Mutating a minibinder against a bacterial deaminase

The target was a bacterial CMP/dCMP-type deaminase domain-containing protein.

Target sequence: MITTQDYTYLERCVELAAIALEEGNEPFGSVLVSEGGDILFEDYNKISSGDPTKHPEFAIAQFASIHLSESERHHATVYTSGEHCPMCASAHGLAGLGRIVYASSSAQLREWRKEWGQKASNLKR

Starting binder sequence: MTTKEKAERQLKALNKAVKEGRIKNKEEQYAALMQLFGPLIEKDPNLKLYFDEETDEFKIKEV

Backbone model:
Amino acid sequence: MITTQDYTYLERCVELAAIALEEGNEPFGSVLVSEGGDILFEDYNKISSGDPTKHPEFAIAQFASIHLSESERHHATVYTSGEHCPMCASAHGLAGLGRIVYASSSAQLREWRKEWGQKASNLKR
Amino acid sequence: MTTKEKAERQLKALNKAVKEGRIKNKEEQYAALMQLFGPLIEKDPNLKLYFDEETDEFKIKEV
Repeated sequence: MITTQDYTYLERCVELAAIALEEGNEPFGSVLVSEGGDILFEDYNKISSGDPTKHPEFAIAQFASIHLSESERHHATVYTSGEHCPMCASAHGLAGLGRIVYASSSAQLREWRKEWGQKASNLKR
Repeated sequence: MTTKEKAERQLKALNKAVKEGRIKNKEEQYAALMQLFGPLIEKDPNLKLYFDEETDEFKIKEV
């Protein structure tokens, strides 16, 4: 169940996503939160550096692998503005990280996509 | 900052990126919208984002 505190962390993620976008990157932001509710690490997309793997979810997996015990990783939560790509999902699993919470479309947001005439199409580029 | 003020900041970043050609089509705009506004919309159901076809911009209003 999504708590009020979960939404606070998600708000930080979307703030970080805006910073990424302002800096010329894709709008992804993520935070790593301990079982006790402490933000341990936060990052945003930095692919404008020329490194296409500069994803915040990947940096989180690297940070957690270096700095947290197996138990701490298992009980930590990753919050993110958008869903993990295949690279980041694999890294999350290899690091033994626990719960993922991401900003998902609400009924209201799905209504907007329908109202705007959004087709269910993704152009591969 | 209030939720509305945060949403207005996010919207400004999005619309600027569109005008500068860094976000090129509606599919990319929708993807960015989802990643910038989801938690804010969920937190404050009185905020409504909409697309203004006359200005070709996303805008926000409080209802």

Every structure and outcome described here was computed, not measured.

The first design mutated proline 45 to tyrosine in a binder loop, and was likely a poorer binder than the starting sequence, which remained the reference. Pro45 had only grazed the target's Gln108, and the mutant could not be placed on the target with confidence. So small a contact hardly explained the loss, though proline's rigidity may have helped shape the loop.

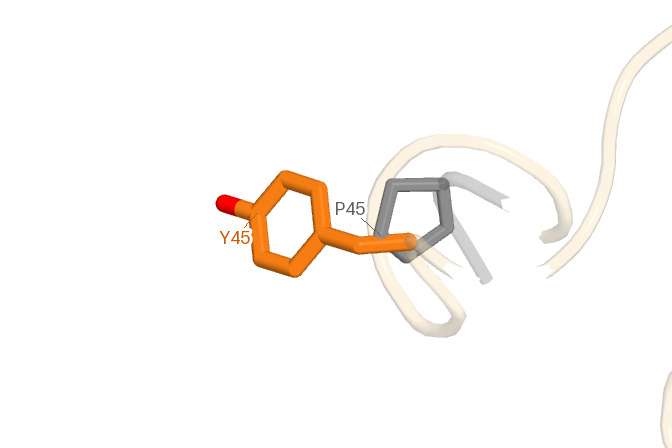
Proline 45 to tyrosine, with the old side chain gray and the new one orange; target residues, blue in the close-ups, are too distant to appear here. These views use one predicted model apiece and draw its polar contacts as dashes; only those that persist from model to model count as bonds in the text.

Upon mutation of lysine 6 to leucine in the binder's first helix, the complex was predicted to form more readily. Lys6 had made salt bridges with the target's Glu11 and Glu15, whereas leucine packed against Glu15. Elsewhere, the binder's Glu27 gained a salt bridge to the target's Arg113. Exposed salt bridges often contribute little because water competes for the charges, so nonpolar packing may have been a good trade. This design became the reference.

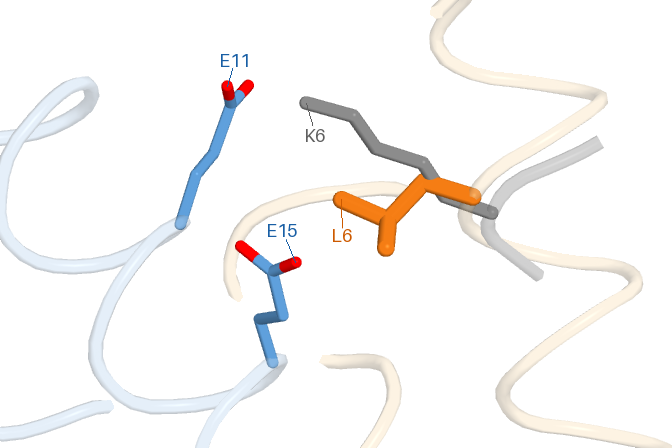
Lysine 6 to leucine, with the target's Glu11 and Glu15.

In the model, mutating glutamine 35 to leucine in the second helix appeared to leave the binder much worse at binding the target. Gln35 had packed against the target's Phe28, Ser81 and Gly82 and hydrogen-bonded to the backbone of Pro27. The mutant had no reliable placement and was dropped. A shorter, branched, nonpolar side chain may have fitted poorly among these backbone and serine polar groups.

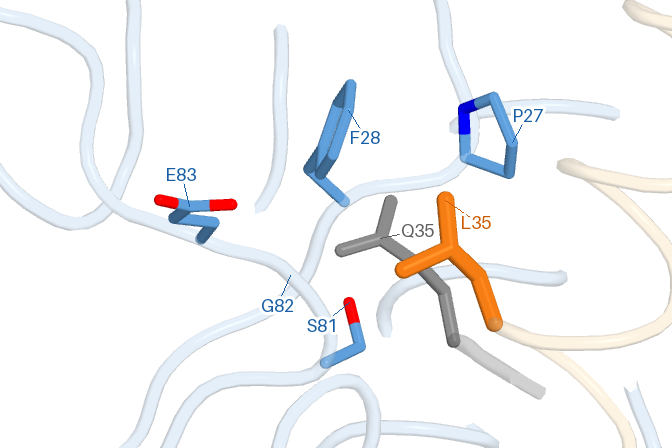
Glutamine 35 to leucine, with the target's Pro27, Phe28, Ser81, Gly82 and Glu83.

Mutating isoleucine 41 to glutamate, also in the second helix, likely gave a far poorer binder than the reference. Ile41 had rested against the target's Ser106, Gln108 and Leu109, and with glutamate the binding geometry became uncertain. Pressing a carboxylate against Leu109 would probably cost it water without supplying a countercharge. Isoleucine stayed.

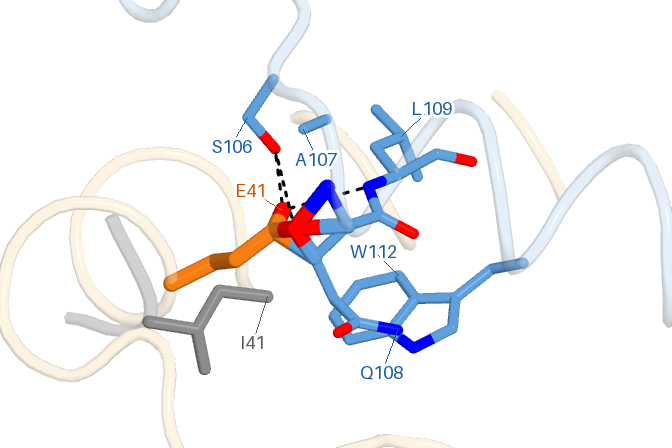
Isoleucine 41 to glutamate, with the target's Ser106, Ala107, Gln108, Leu109 and Trp112.

When arginine 22 to lysine, leucine 36 to glutamate and isoleucine 41 to valine were combined, the complex was predicted to form far less readily. From a binder loop, Arg22 had hydrogen-bonded to the backbone of the target's Leu21. Leu36, in the second helix, had covered the target's Ala17, Ala18 and Pro27, while Ile41 had lain against the patch around Leu109. No dependable complex emerged, and all three mutations were discarded. A charge on Leu36's nonpolar footing was a plausible culprit, but the effects could not be separated.

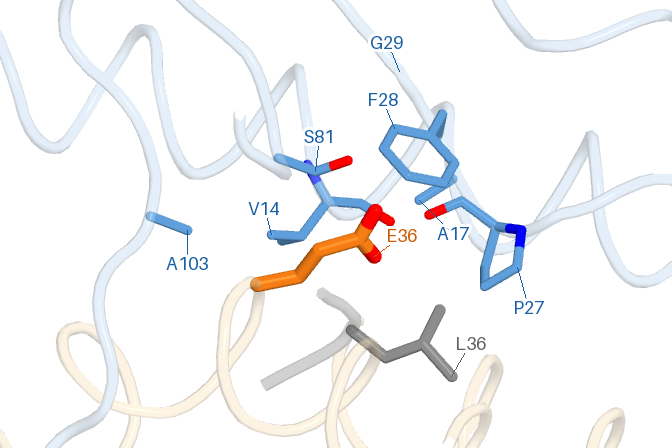
Leucine 36 to glutamate, laid onto the earlier design's pose, with target residues including Val14, Ala17, Pro27 and Phe28.

Together, alanine 13 to methionine, alanine 17 to histidine and glutamate 53 to aspartate appeared to make the modelled binder much worse at binding. In the first helix, the binder's Ala13 had touched the target's Ala18 and Glu22, and its Ala17 had touched the target's Leu21. Glu53, in a loop, had no consistent partner. Larger side chains may have crowded the closely apposed helices, but the mutant's position was unresolved and no single mutation could be blamed. None was kept.

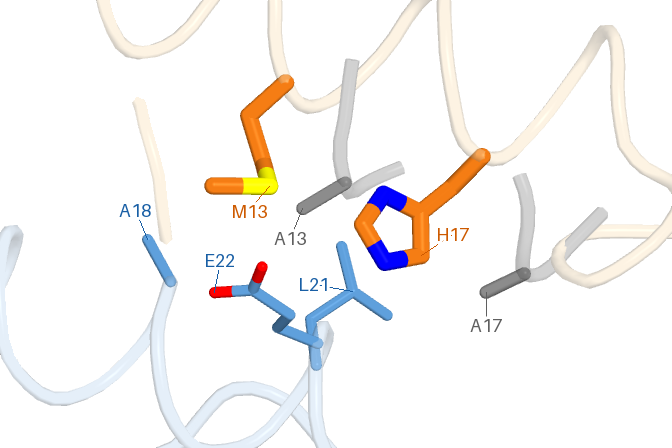
Alanine 13 to methionine and alanine 17 to histidine, with the target's Ala18, Leu21 and Glu22.

The design mutating isoleucine 41 to leucine was likely a better binder than the reference, and replaced it. Leucine kept the packing against the target's Gln108 and Leu109 but let go of Ser106, and the binder's neighboring Glu42 gained a hydrogen bond to the backbone of the target's Ala107. Unlike glutamate, leucine preserved the nonpolar surface. It also suits a helix better than isoleucine does, which may have helped this segment settle.

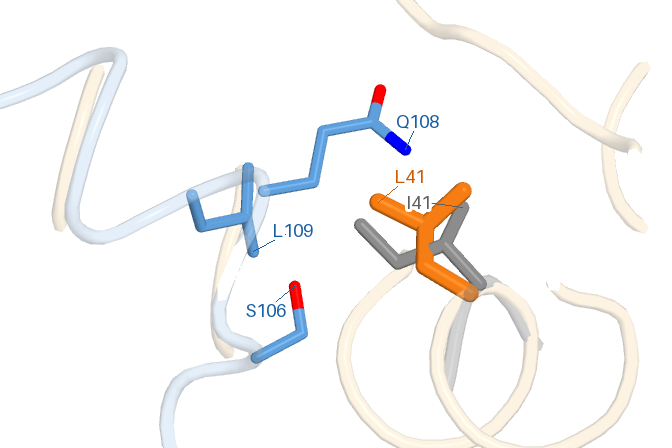
Isoleucine 41 to leucine, with the target's Ser106, Gln108 and Leu109.

With leucine 6 mutated to tryptophan, the complex was expected to form much less readily. Leu6 had packed against the target's Glu15, whereas the tryptophan design found no convincing placement. Since both lysine and leucine had been accommodated here, the broad, rigid indole ring was probably too bulky. Leucine was retained.

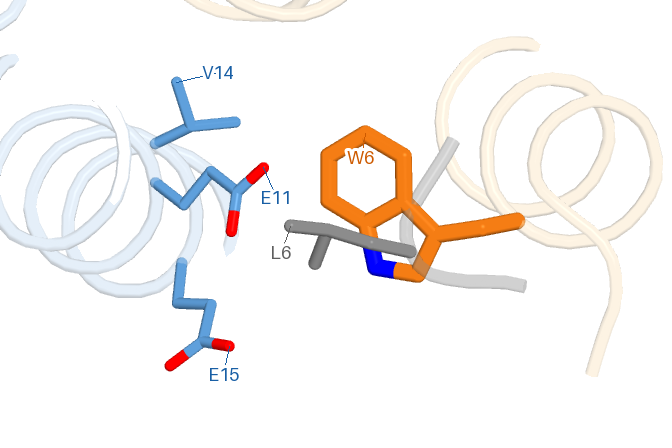
Leucine 6 to tryptophan, with the target's Glu11, Val14 and Glu15.

In the prediction, threonine 3 to serine, near the start of the first helix, seemed to leave the binder worse at binding, and it was set aside. Thr3 had just brushed the target's Glu11, and serine made no lasting contact. Packing was also lost between the binder's Leu40 and the target's Val14, and between the binder's Phe58 and the target's Trp116. How removing one methyl group would cause these remote losses was unclear.

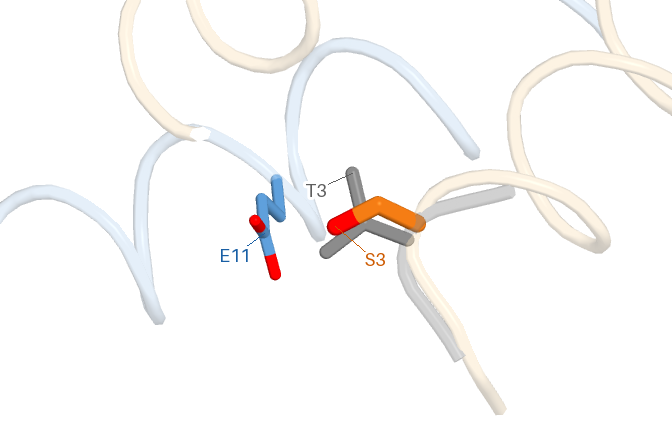
Threonine 3 to serine, with the target's Glu11.

Combining alanine 17 to glutamine, glutamate 27 to arginine and leucine 36 to phenylalanine likely produced a far poorer binder. The binder's Ala17 had met the target's Leu21, Glu27 in the second helix had by then only skimmed the target's Arg113, and Leu36 had sat on the target's Ala17, Ala18 and Pro27. The mutant could not be docked confidently and was not kept. Crowding at positions 17 or 36, or repulsion between the two arginines, could each have contributed.

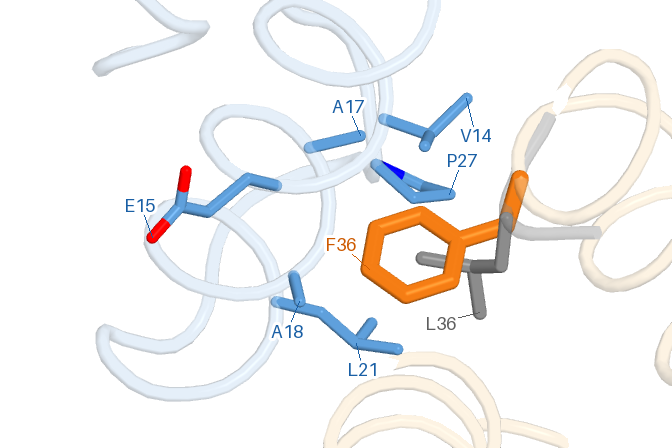
Leucine 36 to phenylalanine, laid onto the earlier design's pose, with the target's Val14, Glu15, Ala17, Ala18, Leu21 and Pro27.

Upon mutation of arginine 9 to tyrosine in the first helix, the computed complex formed less readily. Arg9 had made a salt bridge with the target's Glu22. Tyrosine hydrogen-bonded to that residue and packed against it and Ala18, while the binder's Gln29 lost contact with the target's Trp116. The added packing apparently did not repay the loss of a positive charge beside this acidic helix, and arginine stayed.

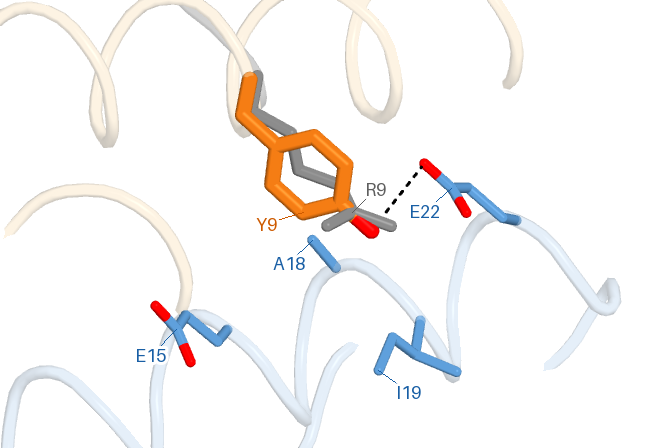
Arginine 9 to tyrosine, with the target's Glu15, Ala18, Ile19 and Glu22.

Mutating glutamine 10 to alanine, next along that helix, appeared to leave the modelled binder better at binding the target. Gln10 had hydrogen-bonded to the backbone of the target's Val14, whereas alanine only lightly touched Ala18. The binder's Thr3 gained a hydrogen bond to the target's Glu11 and its Leu6 reached Val14, although its Ala13 and Gln35 lost some contacts. The smaller side chain may have let the start of the helix seat more closely. This design became the reference.

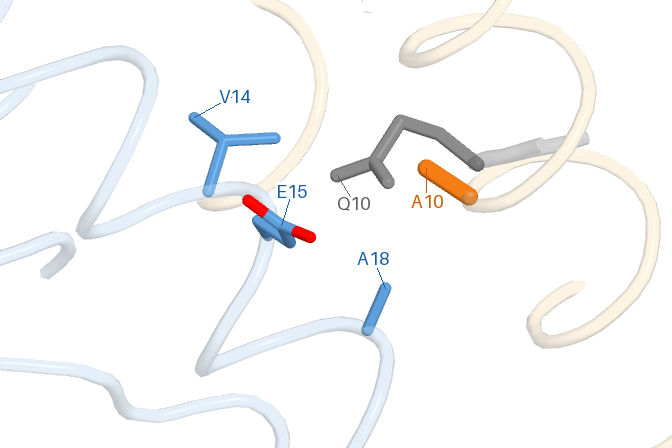
Glutamine 10 to alanine, with the target's Val14, Glu15 and Ala18.

The loop mutation glutamate 53 to lysine gave a binder likely on par with the reference, which was kept. In that reference, Glu53 formed a salt bridge with the target's Lys119, while lysine found no stable partner. That even a charge reversal was tolerated suggested this peripheral pairing contributed little.

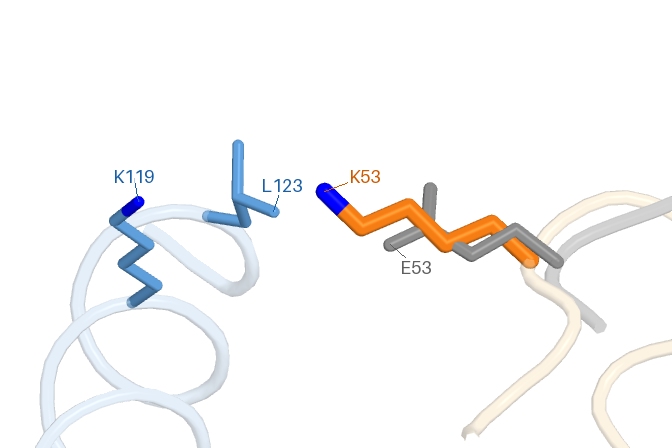
Glutamate 53 to lysine, with the target's Lys119 and Leu123.

After mutation of glutamine 35 to arginine, the complex was predicted to form about as readily as before, so the reference stood. Arginine packed against the target's Pro27, Phe28 and Ser81, but lacked glutamine's contact with Gly82 and its hydrogen bond to the Pro27 backbone. That bond therefore seemed dispensable. What glutamine and arginine shared, and leucine lacked, was a long, flexible stem with a polar tip.

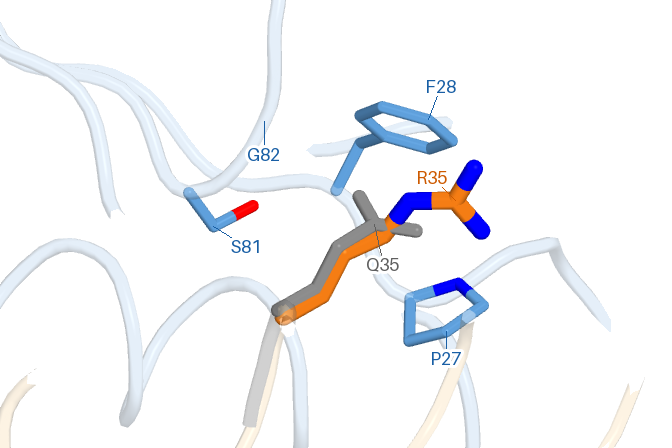
Glutamine 35 to arginine, with the target's Pro27, Phe28, Ser81 and Gly82.

In the model, proline 39 to valine in the second helix seemed to leave the binder no better or worse at binding. Pro39 had nestled among the target's Tyr7, Leu10, Val14 and Ala103, and valine held only Tyr7 and Leu10. A compact nonpolar side chain apparently sufficed, even without proline's ring. The reference kept proline.

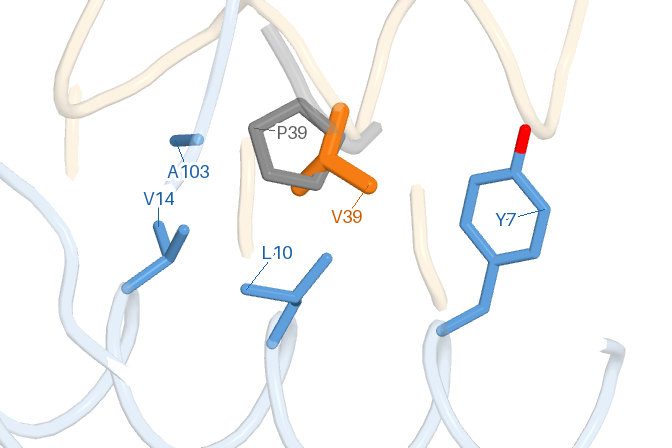
Proline 39 to valine, with the target's Tyr7, Leu10, Val14 and Ala103.

Threonine 3 to serine, now made in the reference carrying Ala10, likely yielded an equally good binder and was not adopted. This time Thr3 had a hydrogen bond to the target's Glu11, and serine's hydroxyl preserved it, although the binder's Lys43 lost its packing on Glu11. The contrast with the earlier serine design suggested that a mutation's effect can depend on how the surrounding helix sits.

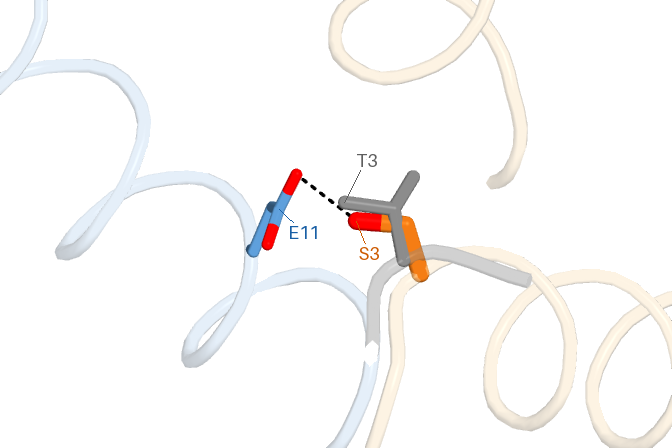
Threonine 3 to serine, with the target's Glu11.

With alanine 32 to aspartate, glutamine 35 to arginine and glutamate 42 to proline, all in the second helix, the complex was predicted to form more readily, and this design became the reference. Asp32 packed against the target's Pro27, which alanine had scarcely reached. Arg35 lay against the target's Phe28, Ser81 and Gly82 without glutamine's backbone hydrogen bond. Pro42 kept glutamate's contact with the target's Tyr7 but lost Ser106 and the bond to Ala107.

The binder also shifted. Its Leu14, Gln29 and Met34 gained the target's Leu21, Leu123 and Leu109, respectively, while its Lys26 and Gln29 left Trp116 and its Leu41 left Leu109. Arg35 alone had been neutral, so the gain presumably needed at least one of the other mutations, perhaps acting through this repositioning.

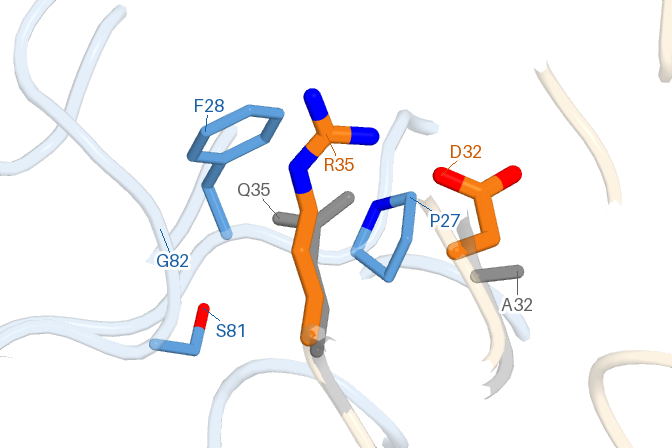
Glutamine 35 to arginine and alanine 32 to aspartate, with the target's Pro27, Phe28, Ser81 and Gly82.

That design was the best overall, with a confidently modelled interface and far better predicted binding than the start. It carried the new residues Leu6, Ala10, Asp32, Arg35, Leu41 and Pro42.

Final binder sequence: MTTKELAERALKALNKAVKEGRIKNKEEQYADLMRLFGPLLPKDPNLKLYFDEETDEFKIKEV

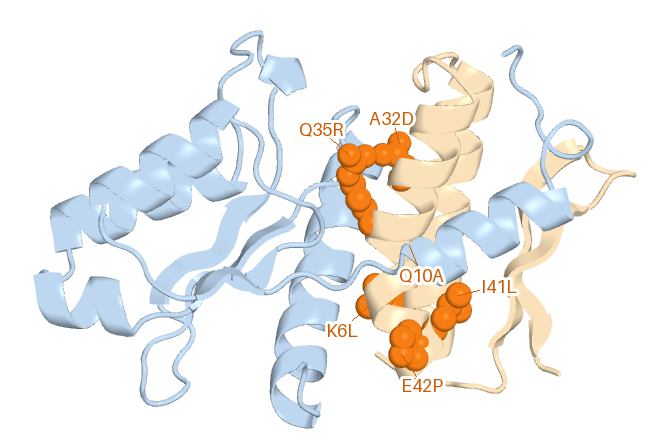
The final complex, with the target pale blue, the binder pale orange and side chains that differ from the start as orange spheres.

Overall, the predictions favored a binder whose first helix met the target's acidic helix with a hydroxyl at position 3 near Glu11, a medium-sized nonpolar residue at 6 over Val14 and Glu15, and a positive charge at 9 near Glu22. Alanine was preferred to glutamine at binder position 10. Small residues at 13 and 17 also looked prudent, though these were only mutated in combinations.

In the second helix, the predictions favored a long, polar-tipped side chain at 35 beside the target's Phe28 and Ser81, a compact nonpolar one at 39 near Leu10, and leucine at 41. The binder's Leu36, also mutated only in combinations, stayed on the target's Ala17 and Pro27. Its Tyr30, Leu33, Met34, Leu49 and Phe58 covered the target's hydrophobic patch of Leu109, Trp112 and Trp116, but were never mutated. The substitutions to avoid, by these predictions, were aromatics at binder positions 6, 9 and 45, leucine at 35 and glutamate at 41.